Researcher: The target is a Rieske domain-containing protein from Peronosporaceae, possibly just one domain of it. Its site consists mainly of strands, with adjoining loops and a short helical stretch.

Target sequence: MSSELLTYEFVCKLSELPSGSKKCVELPTSHRSVMLLNIRGQVFCMDQACYHHGGPLVNGDIEELGGKVTIKCPWHAYQIAVETGEGLYKGVDMSMTPSGKLQPSSPRLKSKGVKQRTHFVELRNDGQDIYVADSSAIPGTTLTHDKKSVFVFNCFCLFL

Starting minibinder, 63 residues: MYLNIAQFRMLYRQIYDALIQEGFYGQAEELRRFYERHKDGPVEVELEFDLNHMTHRLEVEPA

A model of the two together, with the target as the first chain:
Amino acid sequence: MSSELLTYEFVCKLSELPSGSKKCVELPTSHRSVMLLNIRGQVFCMDQACYHHGGPLVNGDIEELGGKVTIKCPWHAYQIAVETGEGLYKGVDMSMTPSGKLQPSSPRLKSKGVKQRTHFVELRNDGQDIYVADSSAIPGTTLTHDKKSVFVFNCFCLFL
Amino acid sequence: MYLNIAQFRMLYRQIYDALIQEGFYGQAEELRRFYERHKDGPVEVELEFDLNHMTHRLEVEPA
């Protein structure tokens, strides 16, 4: 991705975003609602509306899952990796025996791939100013799902 | 896991029957359409349960 296509805009001062905090801002040109996060001096930016159903990520909790820092949406507890926008969850795999019986695995950390749009961040003016470039304004940067086709459903009988 | 056609049909029937048993008729119809799209070849299939959201994920990719 060429940096010549990026238009960075000032969004706020770093002093307004102390370490460990998050803040919702509107990008000046696009009016896109985004969330800024300061994680130990590094600033990240992503869409404020959760990819699942639009929940307000700024009201969520910053947590760690499997050594990765996440933001947890307050509506349905979807966890998004702050660095990458990956949808992370703790899951159980089901495998099939030769006779067709389903068997669960031990729980492990799983990823749905990148689901939440992230944006580019630069600190300018000796690290005092936070600038953001809207990644959705760049042609060819639409989010891509894994090549997998996915069906999500609610059913508890499969654990028996 | 890579499933042959017979194994994939078996997995599909188990999920379909469970959805019907629990009264999720709309989801069962959606599953039927999903199965019809993928049933004709060997596929890599993952069925997993998301413990955080109490939902299953059936993921299918051509082998």

Modeller: All structures and binding changes here are computed, not measured, and reflect how a predictive model rates each variant's interface. Each variant is built on and compared with the reference, the best design so far.

Researcher: Is p.Met1Ile, at the binder's N-terminus, better, worse or a tie?

Modeller: Far worse, as predicted. Binder Met1 rests against target Ser95, whereas the isoleucine variant cannot be placed reliably. That small contact hardly explains such a loss.

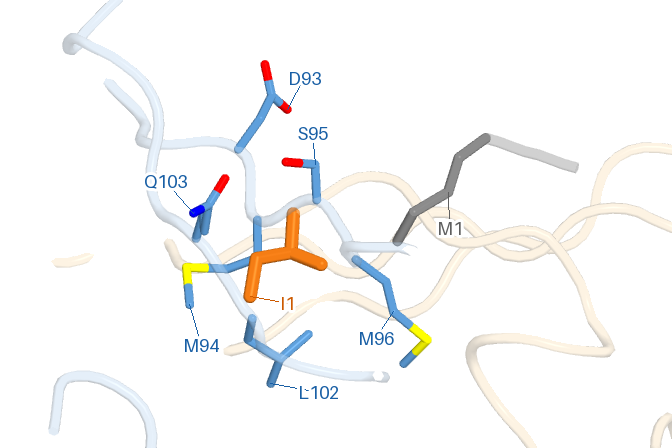
p.Met1Ile overlaid on the reference pose, with the old side chain gray, the new one orange and target residues, including Met94, Ser95 and Met96, blue. Dashes in these pictures mark polar contacts in a single prediction; the text goes by what most predictions agree on, which may be fewer bonds.

Researcher: Would you keep or drop p.Glu48Asp + p.His56Trp, one on each binder strand?

Modeller: Keep it; predicted binding improves greatly, making this the reference. Asp48 retains the hydrogen bond to target Tyr89 and adds packing against Tyr89 and Asp93. Trp56 preserves histidine's contacts with target Phe153, Cys155, Leu158 and Phe159, and also reaches Met94. The larger ring plausibly fills this hydrophobic patch better, though either replacement could contribute.

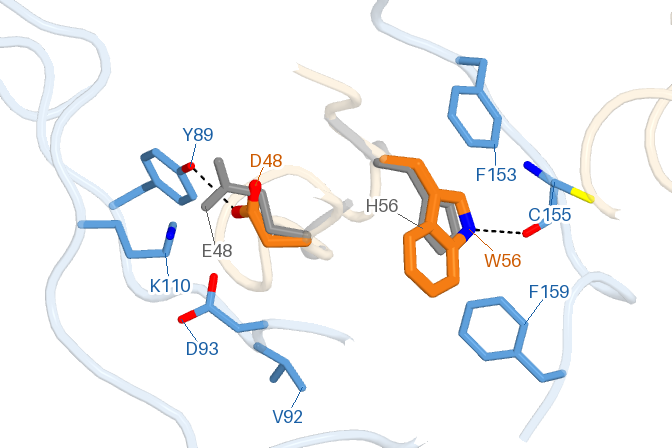
p.Glu48Asp + p.His56Trp beside target Tyr89, Asp93, Phe153 and Phe159.

Researcher: What does p.Ala18Gly + p.Asp48Glu do to affinity?

Modeller: It lowers predicted affinity. In the binder's first helix, Ala18 sits against target Leu158, while glycine only grazes Cys155 and Cys157. Glu48 gains a salt bridge to target Lys110 but gives up packing against Tyr89 and Asp93. Lost packing at either position, or a floppier helix, could be responsible.

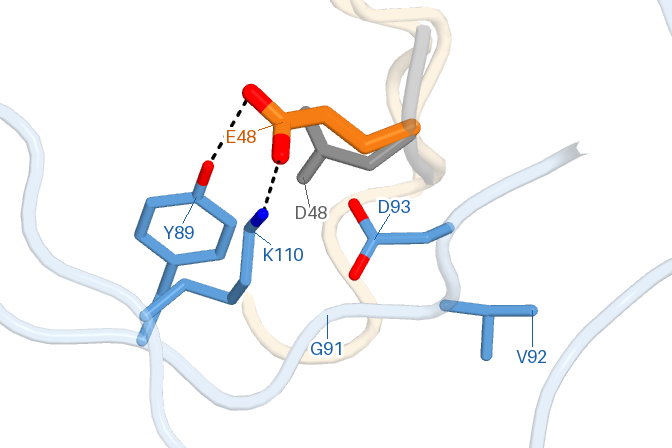
p.Asp48Glu beside target Tyr89, Asp93 and Lys110.

Researcher: Does p.Leu58Phe, in the second strand, give the target a stronger partner than the reference?

Modeller: No, a much weaker one is predicted. The backbone hydrogen bond to target Phe151 survives, and the new ring meets Phe153, but binder Gln27 loses its contacts with target Phe153 and Asn154. The ring may crowd that corner.

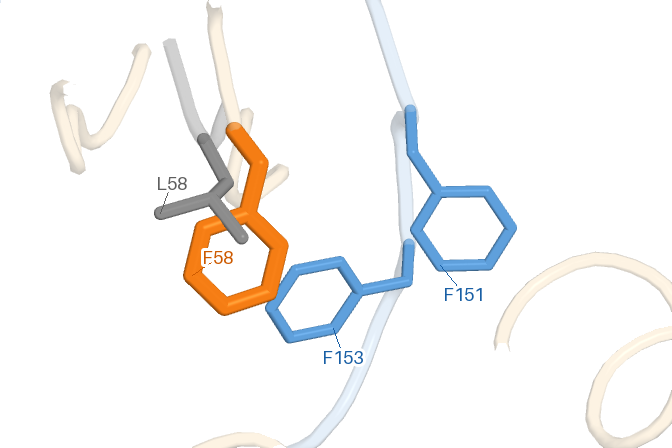
p.Leu58Phe with target Phe151 and Phe153.

Researcher: Does p.Leu47Arg, in the first strand, improve recognition of the target?

Modeller: No, modelled recognition worsens sharply. Leu47 pairs its backbone with target Met94 and nestles against Met94 and Phe153. With arginine, no dependable binding arrangement emerges, probably because a charge suits these nonpolar neighbours poorly.

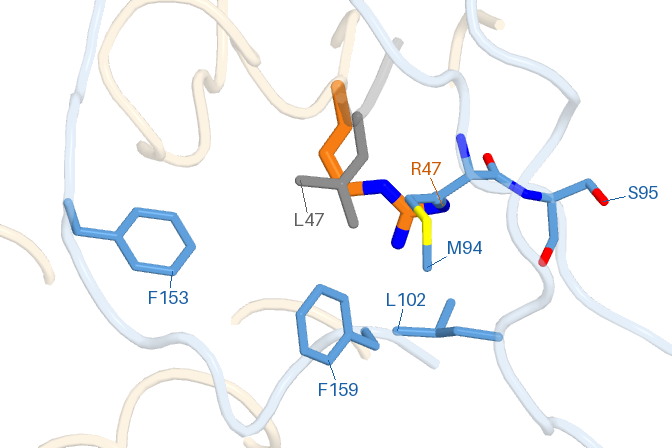
p.Leu47Arg among target Met94, Leu102, Phe153 and Phe159.

Researcher: How would you tag p.Phe49Leu + p.His53Trp: better, worse or tie?

Modeller: Far worse in the prediction. Binder Phe49 pairs backbones with target Val92, while His53, in the loop between the binder's strands, bonds to the backbone of target His76 and touches Tyr78. The variant's placement is uncertain, so I cannot separate the smaller strand residue from the bulkier loop residue.

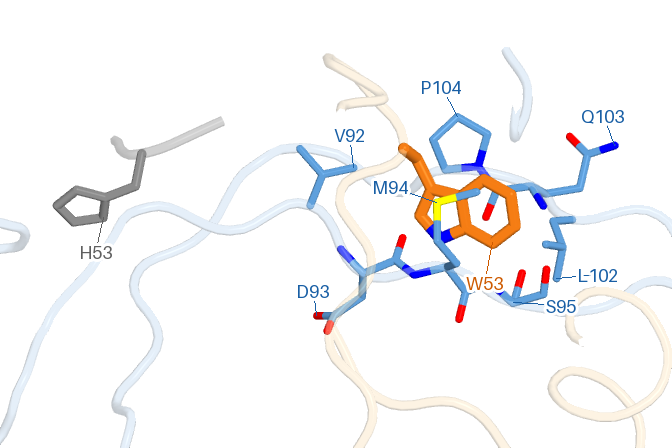
p.His53Trp overlaid on the reference pose, with target Val92, Met94 and Leu102.

Researcher: Keep or drop p.Gln7Glu + p.His53Gln?

Modeller: Keep it; computed binding improves, and it becomes the reference. Position 7, in the first helix, only brushes target Met96 before and after. Gln53 reproduces histidine's contacts with target His76 and Tyr78. These unchanged contacts leave the gain unexplained.

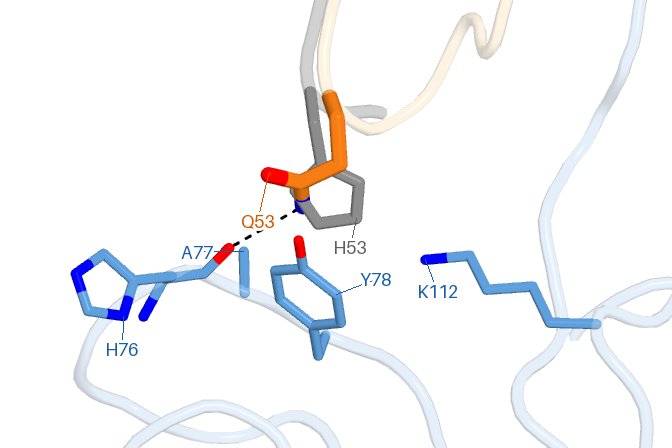
p.His53Gln near target His76, Ala77 and Tyr78.

Researcher: How does p.Gln27Leu, in the second helix, affect affinity?

Modeller: Expected affinity falls steeply. Gln27 lies against target Phe153 and hydrogen-bonds to the Asn154 backbone. Leucine's side chain cannot make that bond, which may be why the variant finds no convincing fit.

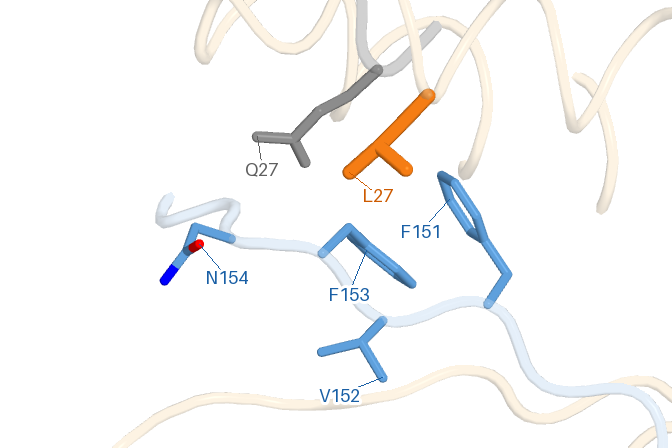
p.Gln27Leu overlaid on the reference pose, near target Phe153 and Asn154.

Researcher: Does p.Ile15Val + p.Glu61Leu make a stronger partner?

Modeller: No, a far weaker one, by prediction. Val15 still touches target Phe153 and adds Leu158, but its helix neighbours Leu11, Ala18 and Leu19 lose packing against target Met96, Leu158 and Phe153, respectively. On the second strand, Glu61 skims target Lys148, while leucine has no consistent partner. The first helix may sit less snugly, although neither replacement is isolated.

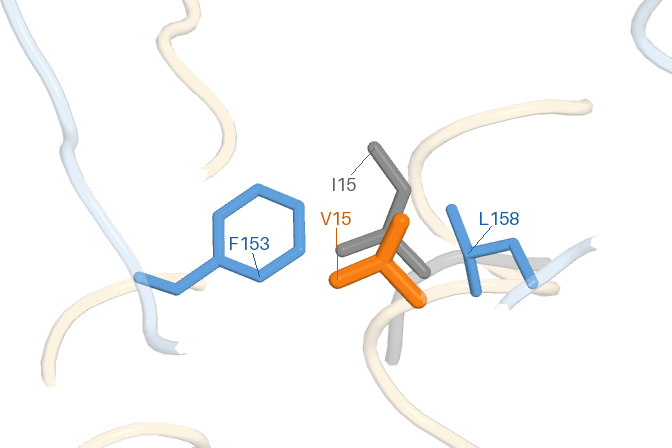
p.Ile15Val with target Phe153 and Leu158.

Researcher: Does p.Glu46Arg, in the first strand, confer improved recognition?

Modeller: Yes, predicted recognition improves, and this is now the reference. Glu46 scarcely reaches target Lys110, and arginine makes no lasting target contact. Elsewhere, binder Arg57 gains packing against target Val150 and binder Asn52 loses it against target Tyr89. None of this clearly explains the improvement.

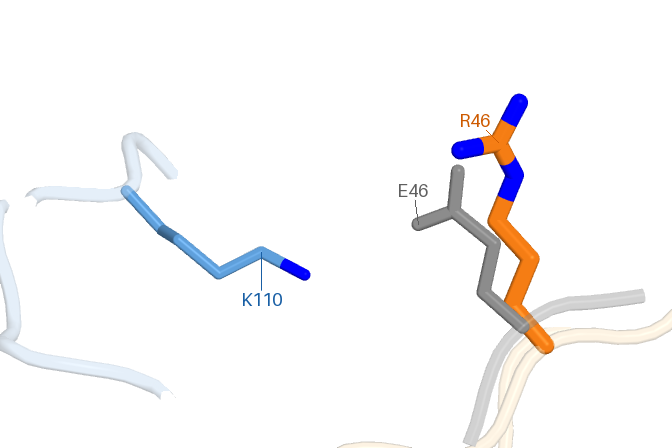
p.Glu46Arg with target Lys110.

Researcher: Better, worse or tie for p.Phe34Tyr + p.Leu58Ile?

Modeller: Worse, as modelled. Tyr34, in the second helix, keeps the packing along target Ser149 to Phe151 and adds a hydrogen bond to the Ser149 backbone. Ile58 retains its backbone pairing and adds contact with target Phe151 and Phe153. However, binder Met1 loses target Met94, and binder Arg57 loses target Val150. Added local contacts need not improve the whole interface.

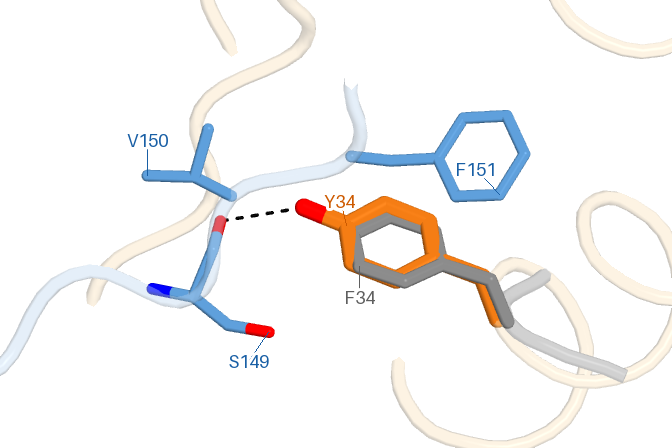
p.Phe34Tyr alongside target Ser149, Val150 and Phe151.

Researcher: Would you keep p.Leu19Tyr + p.Leu58Val or drop it?

Modeller: Drop it; predicted binding suffers badly. Position 19 trades target Phe153 for Phe151, while Val58 keeps its backbone bond and picks up Phe153. The binder's first helix also loses packing against target Leu102, Cys155 and Cys157. Phenylalanine, isoleucine and valine at 58 all touch Phe153 in losing variants, suggesting leucine's shape fits better, though only phenylalanine appears alone.

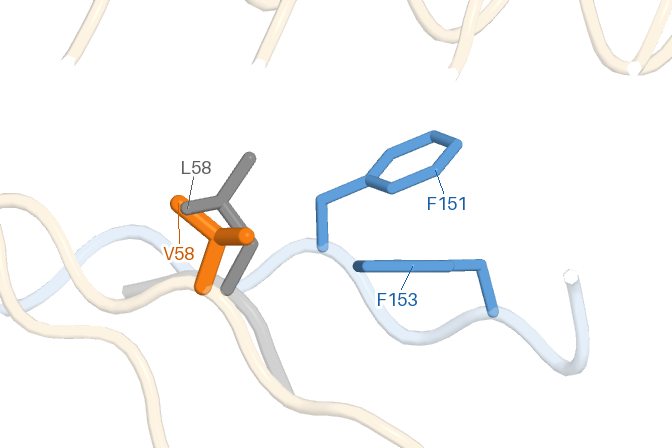
p.Leu58Val with target Phe151 and Phe153.

Researcher: What happens to affinity with p.Asp48Glu + p.Trp56His?

Modeller: Computed affinity drops. His56 lacks tryptophan's contact with target Met94 and its hydrogen bond to the Cys155 backbone. Glu48 keeps the salt bridge to target Lys110 but loses packing against Tyr89 and Asp93. This reversal supports Asp48 and Trp56 as a pair, without dividing the credit.

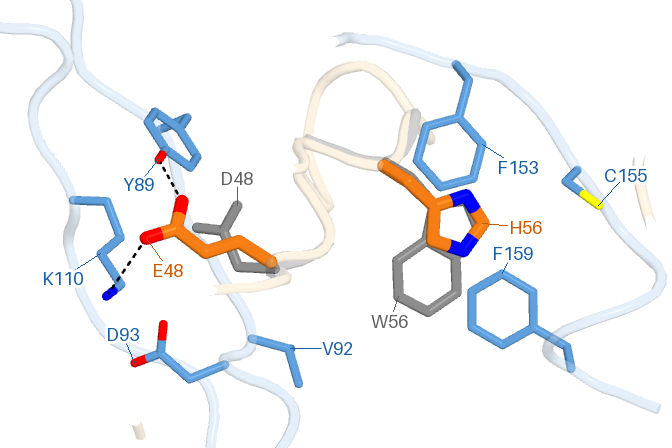
p.Asp48Glu + p.Trp56His beside target Tyr89, Lys110, Phe153 and Cys155.

Researcher: Does p.Met1Gln offer the target a stronger partner?

Modeller: No, a roughly equivalent one is predicted, so the reference stands. Met1 now lies along target Met94, Ser95 and Met96, whereas glutamine only grazes the first two. That packing seems dispensable, so its loss is unlikely to explain the isoleucine result.

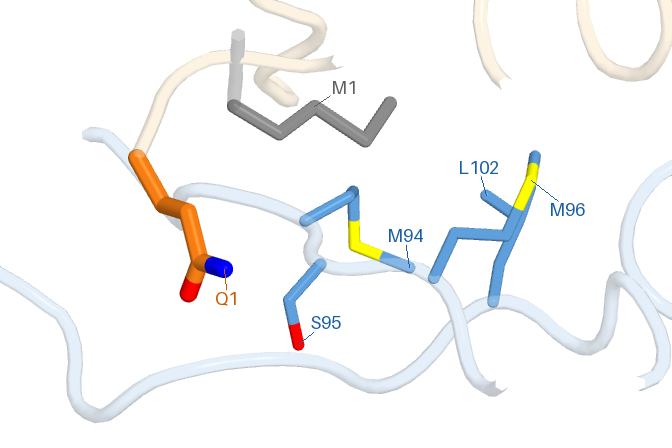
p.Met1Gln near target Met94, Ser95 and Met96.

Researcher: Is recognition improved by p.Asn52Trp + p.Trp56Ile?

Modeller: No, predicted recognition is far worse. In the binder's loop, Trp52 exchanges a hydrogen bond to the target Lys90 backbone for broad packing that includes Leu65, Tyr89 and Leu109. Ile56 stays paired with target Phe153 but loses Met94, Phe159 and the bond to Cys155. An underfilled hydrophobic patch is one possible cause, and the bulky loop residue is another.

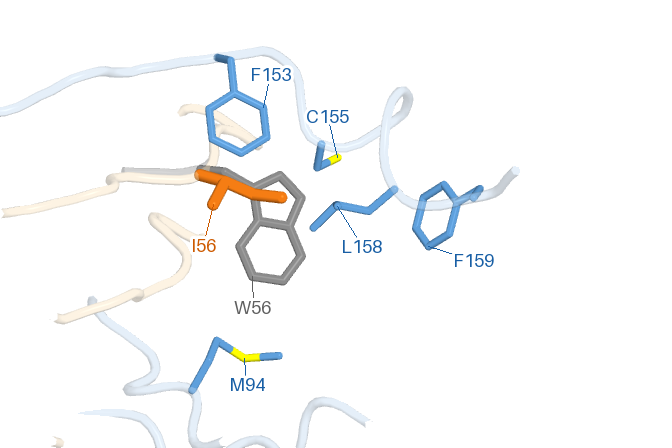
p.Trp56Ile among target Met94, Phe153, Leu158 and Phe159.

Researcher: Which tag fits p.Asp50Glu + p.Glu59Tyr, on the two strands: better, worse or tie?

Modeller: Worse, by a large predicted margin. Glu50 still touches target Tyr89 and gains a salt bridge to Lys112. Tyr59 stays against target Val150 but forfeits the salt bridge to Lys148. Binder His38 and Asn52 also lose hydrogen bonds to the target. The new charge pair apparently cannot compensate, though either replacement may be at fault.

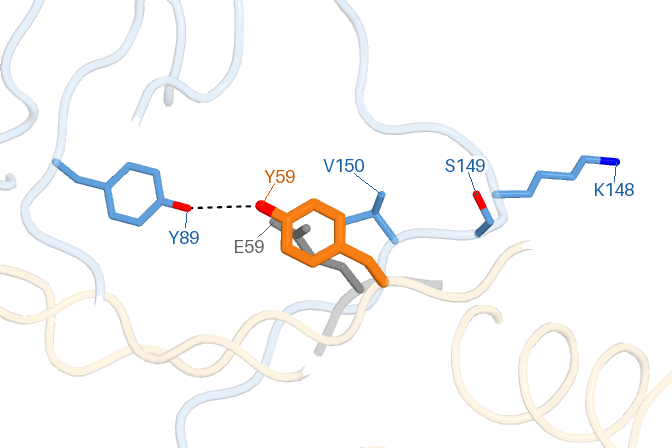
p.Glu59Tyr beside target Lys148, Ser149 and Val150.

Researcher: Which design comes out best overall?

Modeller: The one carrying p.Gln7Glu + p.Glu46Arg + p.Glu48Asp + p.His53Gln + p.His56Trp. Its predicted binding is far better than the starting design's, with a confidently modelled interface.

Its sequence: MYLNIAEFRMLYRQIYDALIQEGFYGQAEELRRFYERHKDGPVEVRLDFDLNQMTWRLEVEPA

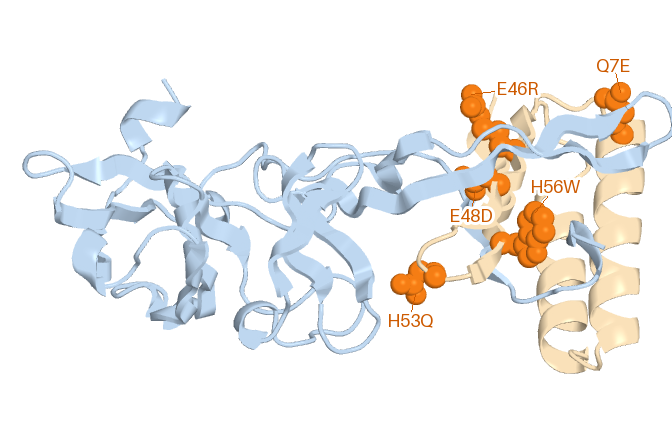
The whole final complex, with the target pale blue, the binder pale orange and side chains that differ from the start as orange spheres.

Researcher: What does this target want from a binder?

Modeller: The predictions favor two binder strands that pair backbones with the target, one along Lys90 to Met94 and the other along Ser149 to Phe153. They favor hydrophobic side chains against target Met94, Phe153, Leu158 and Phe159: leucine at binder position 47, phenylalanine at 49 and tryptophan at 56, the last together with aspartate at 48. Binder Ile15, Ala18 and Leu19 complete that cover, and Phe34 lies against target Phe151.

Around this core, the favored design keeps polar partners: binder Gln27, Asn52 and Gln53 for the target's backbone, and acidic Asp48 and Glu59 for target Lys110 and Lys148. Binder Arg46, and Glu7 with Gln53, are favored for unclear reasons.

The predictions argue most directly against arginine at binder position 47, leucine at 27, phenylalanine at 58 and isoleucine at 1. More tentatively, since those replacements come in pairs, they discourage shrinking positions 15, 18, 49 or 56, putting beta-branched residues at 58, or removing the acid at 59.